# Reading an antibody interface on a DUF4258 protein

The target is a bacterial DUF4258 domain-containing protein, possibly one domain of it. The binder is an antibody Fv with a heavy chain (HC) and a light chain (LC). Every structure and outcome here is computed, and no binding has been measured.

Target sequence: MPYVLTAHAADAMEKRNIRREWLESVLVAPGRKSPDLVDSSLEHWLRIIPEHDNRVLRVIVNIQANPLRVVTLYFDRTVRGQL

Starting design: VH: EVQLQESGPSLVKPSQTLSLTCSVTGDSVTSRAWSWIRKFPGNKLEYMGYISNSGSTNYHPSLKSRISITRDTSKNQYYLQLNSVTTEDTATYYCARGIGSYWGQGTSVTVSS VL: DIVLTQSPATLSVTPGDSVSLSCRASQSVEAMLHWYQQKSHESPRLLIKYAFLRNSGIPSRFSGSGSGTDFTLSINSVETEDFGMYFCQQVYGGLITFGGGTKLEIK

Predicted complex (target, then binder):
Amino acid sequence: MPYVLTAHAADAMEKRNIRREWLESVLVAPGRKSPDLVDSSLEHWLRIIPEHDNRVLRVIVNIQANPLRVVTLYFDRTVRGQL
Amino acid sequence: EVQLQESGPSLVKPSQTLSLTCSVTGDSVTSRAWSWIRKFPGNKLEYMGYISNSGSTNYHPSLKSRISITRDTSKNQYYLQLNSVTTEDTATYYCARGIGSYWGQGTSVTVSS
Amino acid sequence: DIVLTQSPATLSVTPGDSVSLSCRASQSVEAMLHWYQQKSHESPRLLIKYAFLRNSGIPSRFSGSGSGTDFTLSINSVETEDFGMYFCQQVYGGLITFGGGTKLEIK
């Protein structure tokens, strides 16, 4: 699945030590998808990352872009254990 | 083009229920989340809550005991009901798509005896 | 509650000046922060999504930056239509909150 990162998303990955294989696992097999509440071109894709203490990686993607554009991402502590 | 329009009373007495209607054109109340937001005197904004595309609601915790957001899909409208109002509920009330992608014009509500 | 503190409360400028408005969060909100403009007698309008994404139809003189706790809205070469109130909004977690606003006014 082809995708691109915004400069902001690339910076977020570096600053938060988010591995590319974790991002790619979310993009290939998200455990949950939900629409964004402010921008209808965006979705939130979530997946548990077992090799990072079962933390939930939330990826905000532009699904109307071709290729997919990763806008930002982070480990979401507010939903840990609830996926 | 998406348009939202608030309607309802401009004056409500303390302890009564404030009821407002948002009429939506150019989009469906079932296609997105729809919210109510108010602006107090002094320009302080407060998010009140939303109704999701599925009809579930999310409310500000401080309002949870007295707020209700509902919708009527046949009229393409959604509603705010705020019970037991006090003068501290005096504000301009806005309806909004999602949590703020489009806003209504706002309706001024005064709570006074 | 996540508190958003906007500074300055008022910023007086001449058209053509470039300005920066600050929003600081009491705890990290990642990039989950939006900016709104409200001109006199108008409804708020969405300017910037997710700290840096300009909303459709917003002039390129508006830009946003920051993540975590410190956020900036920048306006290059302020125009007369830009005067008004500016609010930040965080959407991290379940509780949505707004900053107290910055008034941009003519000097």
């Amino acid at each position: 699945m082809p995708y691109v990162l915004t400069a902001h998303a690339a910076d977020a990955m570096e600053k938060r030590n988010i591995r590319r294989e974790w991002l790619e696992s979310v993009l290939v097999a998200p455990g949950r998808k939900s629409p964004d509440l402010v921008d209808s071109s965006l979705e939130h894709w979530l997946r548990i990352i077992p090799e990072h203490d079962n933390r939930v990686l939330r990826v905000i993607v532009n699904i109307q872009a071709n290729p997919l554009r990763v806008v930002t991402l982070y480990f979401d502590r507010t939903v840990r254990g609830q996926l | 083009e998406v348009q939202l329009q608030e309607s309802g009373p401009s004056l409500v007495k303390p302890s009564q229920t404030l009821s407002l209607t948002c009429s939506v054109t150019g989009d469906s109340v079932t296609s997105r989340a729809w919210s109510w937001i108010r602006k107090f005197p002094g320009n302080k904004l407060e998010y009140m809550g939303y109704i999701s595309n599925s009809g579930s609601t999310n409310y500000h915790p401080s309002l949870k005991s007295r707020i209700s957001i509902t919708r009527d899909t046949s009229k393409n409208q959604y509603y705010l009901q705020l019970n037991s109002v006090t003068t501290e509920d005096t504000a301009t009330y806005y309806c909004a798509r999602g949590i703020g992608s489009y806003w209504g014009q706002g309706t001024s509500v005064t709570v006074s005896s | 509650d996540i508190v958003l503190t906007q500074s300055p409360a008022t910023l007086s400028v001449t058209p053509g000046d470039s300005v920066s408005l600050s929003c600081r969060a009491s705890q990290s909100v990642e990039a989950m922060l939006h900016w709104y403009q409200q001109k006199s007698h108008e409804s708020p309008r969405l300017l910037i999504k997710y700290a840096f994404l300009r909303n459709s139809g917003i002039p390129s003189r508006f830009s946003g930056s920051g993540s975590g706790t410190d956020f900036t809205l920048s306006i290059n070469s302020v125009e007369t239509e830009d005067f008004g109130m500016y609010f930040c909004q965080q959407v991290y977690g379940g509780l949505i909150t707004f900053g107290g606003g910055t008034k941009l006014e003519i000097k």

The site spans a loop from D36 to S40, strand residues including L42, H44, I60, V71 and Y74, and helical H8 and R16. Numbering is sequential along each chain. Binder residues carry HC or LC, and unlabelled residues are the target's. Each mutant is compared with the template, the best design so far.

## 1. LC F52Q

Q: LC F52 in CDR-L2 rests against T6, H8 and V71. What does glutamine do here?

A: Predicted affinity falls sharply. No reliable pose emerges, which suggests that a flexible, polar amide cannot replace the ring's broad nonpolar face.

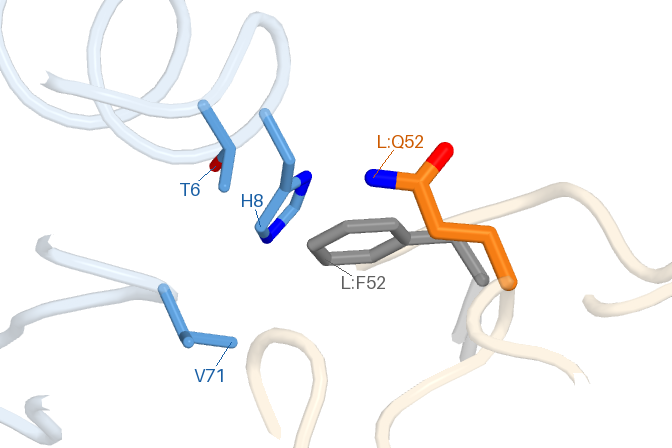
LC F52Q beside T6, H8 and V71, with the old side chain gray, the new one orange and target residues blue. Dashes in these pictures mark polar contacts in a single prediction; the text follows the consensus of the predictions, so the two can differ.

## 2. HC G98I

Q: HC G98 in CDR-H3 only grazes L37. How does isoleucine compare?

A: The mutant is predicted to bind far worse, and its placement is uncertain. A branched side chain may crowd L37 or distort a loop that needs glycine's flexibility.

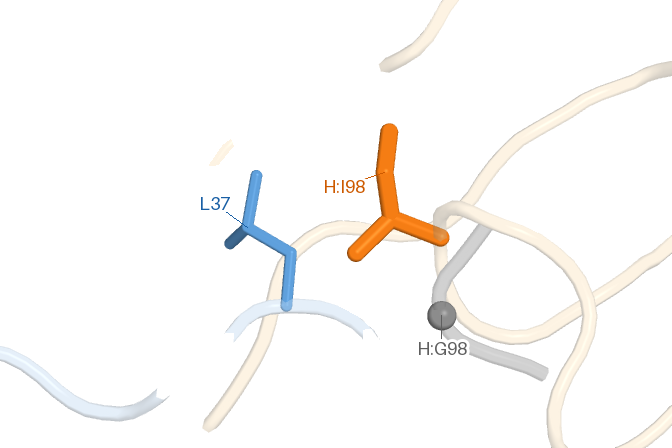
HC G98I near L37.

## 3. HC I99V + LC M32I

Q: HC I99 packs against L37 and shares a backbone hydrogen bond with it, while LC M32 in CDR-L1 meets I60 and Y74. What follows from these swaps?

A: The modelled interaction gets much weaker, with no dependable pose. Valine shortens one side chain and isoleucine branches the other near the backbone. Either could spoil the fit.

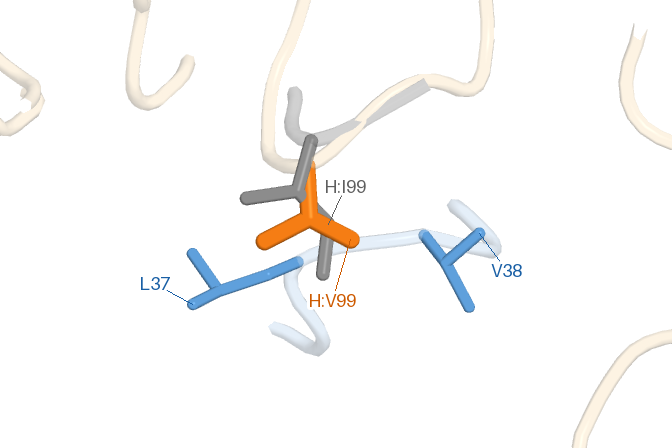
HC I99V with L37 and V38.

## 4. LC Y92L

Q: LC Y92 in CDR-L3 leans on Y74. What happens with leucine?

A: Predicted affinity holds about steady, and the template stays. Leucine still meets Y74, so nonpolar bulk seems sufficient without a ring or hydroxyl.

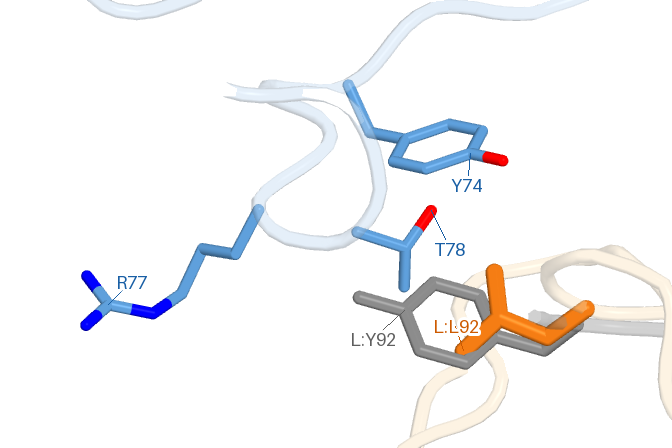
LC Y92L with Y74, R77 and T78.

## 5. HC A33V + LC Y50I + LC L53Y

Q: HC A33 in CDR-H1 brushes L37. In CDR-L2, LC Y50 hydrogen-bonds to D36 and H44 and packs against D36, L42 and I60, while LC L53 touches V71. How does this combination fare?

A: Predicted affinity drops steeply, and no convincing complex appears. Isoleucine cannot make tyrosine's side-chain hydrogen bonds, a plausible cause, but the added bulk at the other positions could also matter.

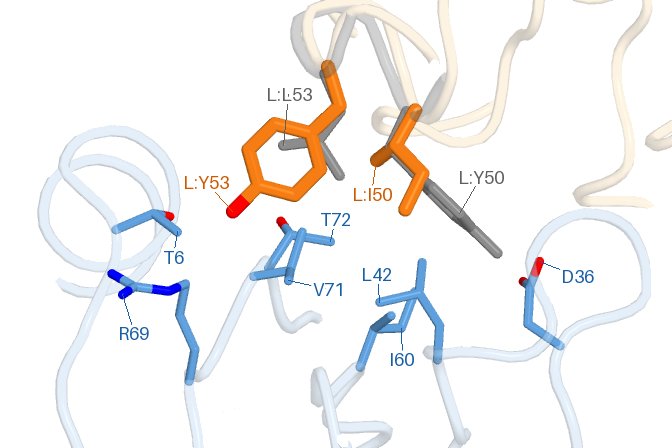
LC Y50I + LC L53Y among target residues including D36, L42, I60 and V71.

## 6. LC M32A + LC L95V

Q: LC M32 lies against I60 and Y74, and LC L95 has no steady target contact. What comes of shortening both?

A: The modelled interaction is about as strong as before, so the template is kept. Alanine just skims Y74, valine makes no lasting contact, and LC L53 leaves V71. However, LC Y92 now packs against D76 and hydrogen-bonds to the R77 backbone, perhaps offsetting those losses.

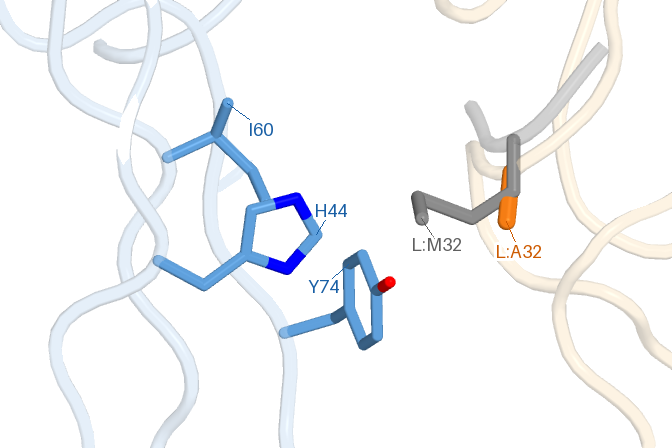
LC M32A with H44, I60 and Y74.

## 7. HC I99V + LC M32L

Q: HC I99 holds L37, and LC M32 spans I60 and Y74. What if valine is paired with leucine?

A: This mutant is predicted to bind much worse and has no trustworthy pose. Sharing HC I99V with mutant 3 makes that swap a suspect, but both also put a branched residue at LC 32.

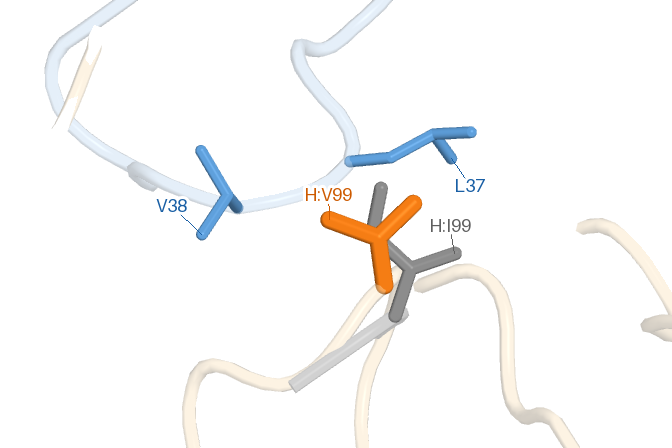
HC I99V next to L37 and V38.

## 8. HC A33W + LC M32L

Q: HC A33 lightly touches L37, and LC M32 contacts I60 and Y74. Where do tryptophan and leucine take us?

A: Predicted affinity falls a long way, leaving the pose unresolved. Tryptophan may be too large beside L37, or leucine may fit poorly between I60 and Y74.

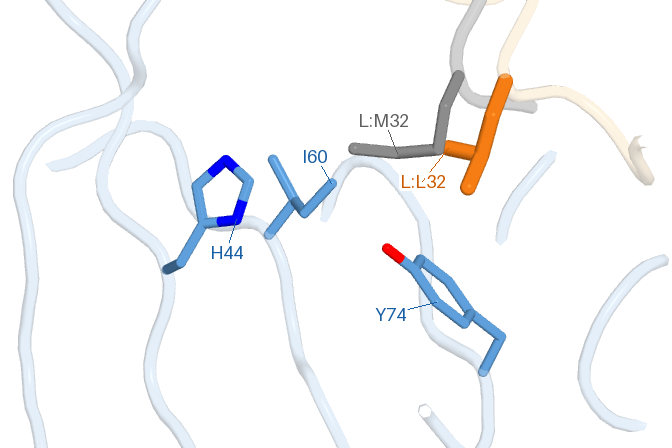
LC M32L with H44, I60 and Y74.

## 9. HC R32K + LC L53M

Q: HC R32 in CDR-H1 grazes S40, and LC L53 sits against V71. What do lysine and methionine bring?

A: Predicted affinity rises, and this mutant becomes the template. Both new residues keep their predecessors' partners, so the contacts do not explain the gain. Flexible methionine may settle better on V71, but neither swap is tested alone.

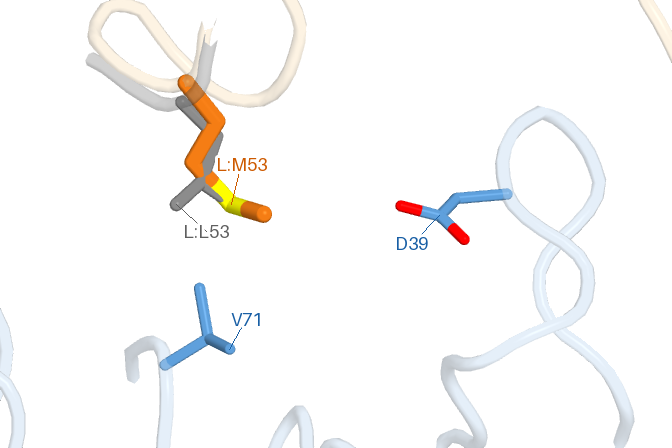
LC L53M with D39 and V71.

## 10. LC I96Y

Q: LC I96 in CDR-L3 makes no lasting contact with the target. What does tyrosine change?

A: The modelled interaction gets stronger, and the swap joins the template. Tyrosine reaches L37, and LC Y92 gains a contact with T78. The longer ring probably helps bury L37, which HC Y50 and HC I99 already flank.

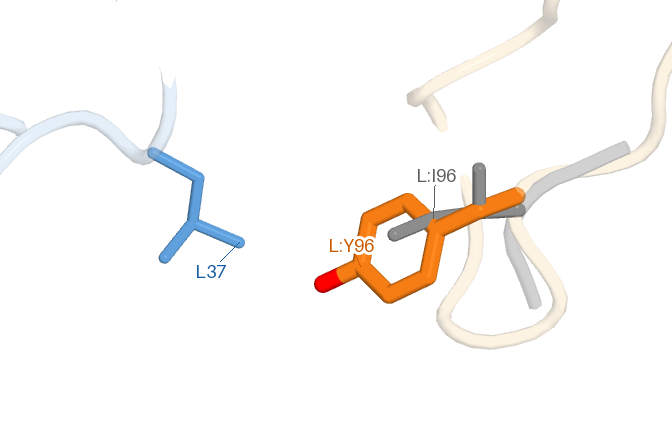
LC I96Y near L37.

## 11. LC N55D

Q: LC N55 in CDR-L2 has no steady target partner. What is the effect of a negative charge?

A: Predicted affinity is essentially unchanged, and the swap is not kept. Aspartate also finds no partner, probably because it lies too far from the target.

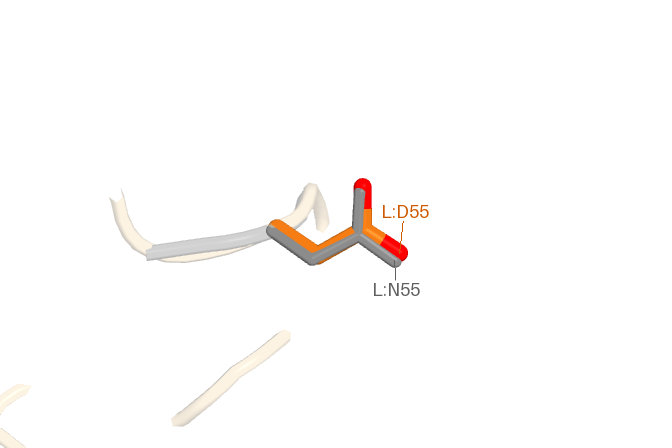
LC N55D, with no target residue close enough to draw.

## 12. HC V29I + LC M32L + LC Y92L

Q: HC V29 in CDR-H1 lacks a steady target contact, LC M32 meets I60 and Y74, and LC Y92 meets Y74 and T78. How do these swaps play out?

A: The mutant is predicted to bind far worse. Both leucines touch Y74, but the I60 and T78 contacts are lost, and HC I29 has no partner. LC Y92L was neutral earlier, so suspicion leans toward LC M32L. Since mutant 6 tolerates alanine there, awkward branching seems likelier than lost I60 contact alone, though HC V29I is not cleared.

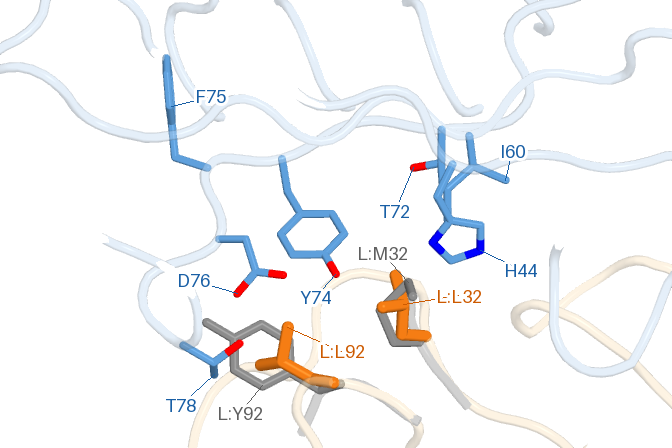
LC Y92L + LC M32L among target residues including I60, Y74 and T78.

## 13. HC G98V

Q: HC G98 makes only glancing contact with L37. How does valine do on the current template?

A: The modelled interaction weakens greatly, and no pose is credible. Like isoleucine, valine branches close to the backbone, where this loop apparently has little room.

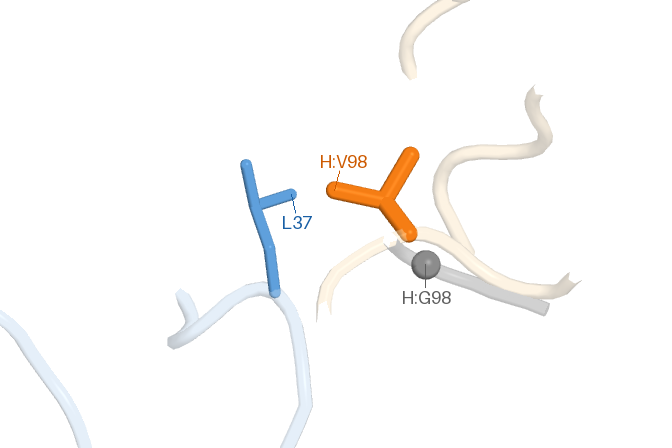
HC G98V near L37, with the mutant laid onto the earlier design's pose.

## 14. HC T57I + LC L33V + LC Y92L

Q: Neither HC T57 in CDR-H2 nor LC L33 in CDR-L1 steadily touches the target, while LC Y92 contacts Y74 and T78. What results from changing all three?

A: This mutant is predicted to bind better and becomes the template. LC L92 keeps Y74 but releases T78, the other new residues still lack target partners, and LC M53 now reaches L42. A subtle repositioning of the loops may be responsible, but no single swap can be credited.

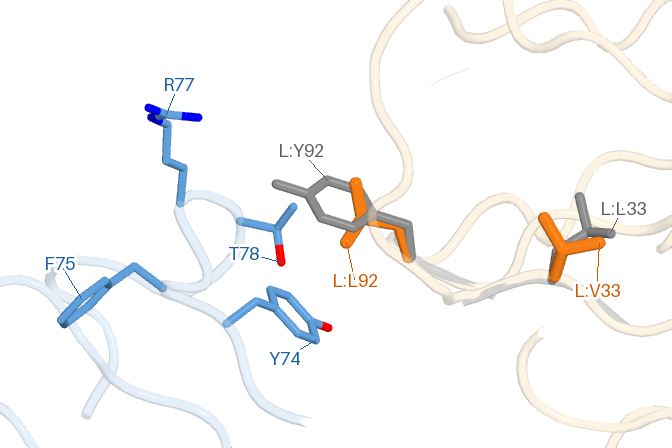
LC Y92L + LC L33V with Y74, F75, R77 and T78.

## 15. LC E30I + LC K49H

Q: LC E30 in CDR-L1 forms a salt bridge with R16 and touches Y74. Framework residue LC K49 forms another with D39 and packs against V38 and D39. What do isoleucine and histidine do?

A: Predicted affinity falls heavily, so the template stands. Isoleucine packs against R16 and Y74, and histidine keeps lysine's neighbours and hydrogen-bonds to D39. Both salt bridges are gone, the likely cost, though their separate shares are unknown.

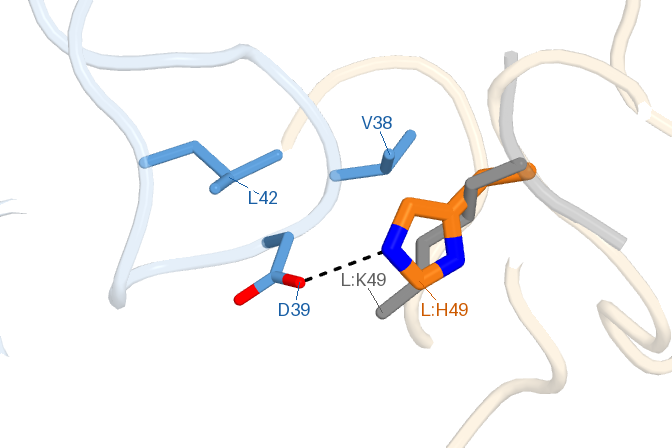
LC K49H with V38, D39 and L42.

## What the predictions favor

Mutant 14 is the best overall, with a confidently modelled interface and far higher predicted affinity than the start. It carries HC R32K + HC T57I + LC L33V + LC L53M + LC Y92L + LC I96Y.

Final design: VH: EVQLQESGPSLVKPSQTLSLTCSVTGDSVTSKAWSWIRKFPGNKLEYMGYISNSGSINYHPSLKSRISITRDTSKNQYYLQLNSVTTEDTATYYCARGIGSYWGQGTSVTVSS VL: DIVLTQSPATLSVTPGDSVSLSCRASQSVEAMVHWYQQKSHESPRLLIKYAFMRNSGIPSRFSGSGSGTDFTLSINSVETEDFGMYFCQQVLGGLYTFGGGTKLEIK

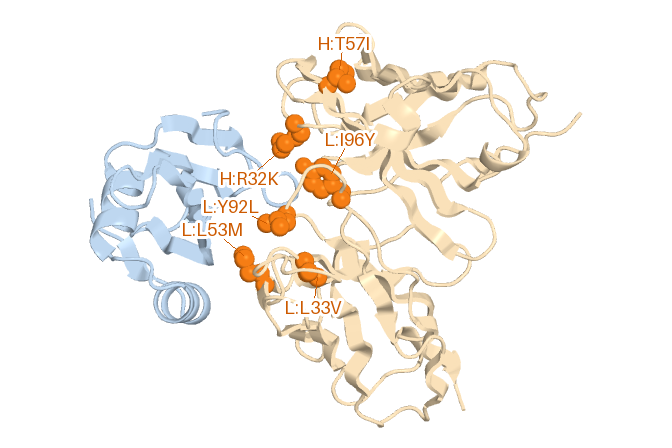
The whole final complex, with the target pale blue, the binder pale orange and side chains that differ from the start as orange spheres.

The predictions favor enclosing the target's hydrophobic loop residues. L37 lies against HC Y50, HC I99 and LC Y96, the only improving swap tested alone, and shares a backbone hydrogen bond with HC I99. V38 is covered by HC I99, HC S101, LC H34, LC L46 and LC K49.

Around that loop, the models favor an aromatic ring at LC 52 against H8 and a tyrosine at LC 50 for hydrogen bonds to D36 and H44. Methionines suit LC 32, against I60 and Y74, and LC 53, against L42 and V71. Either leucine or tyrosine serves at LC 92 beside Y74. Opposite charges are favored at LC E30 for R16 and LC K49 for D39.

The clearest swaps to avoid are isoleucine or valine at HC 98 and glutamine at LC 52. Removing both salt bridges is also strongly disfavored. Branched residues at LC 32, larger ones at HC 33, HC I99V and LC Y50I deserve caution, although their predicted losses come only in combination with other swaps.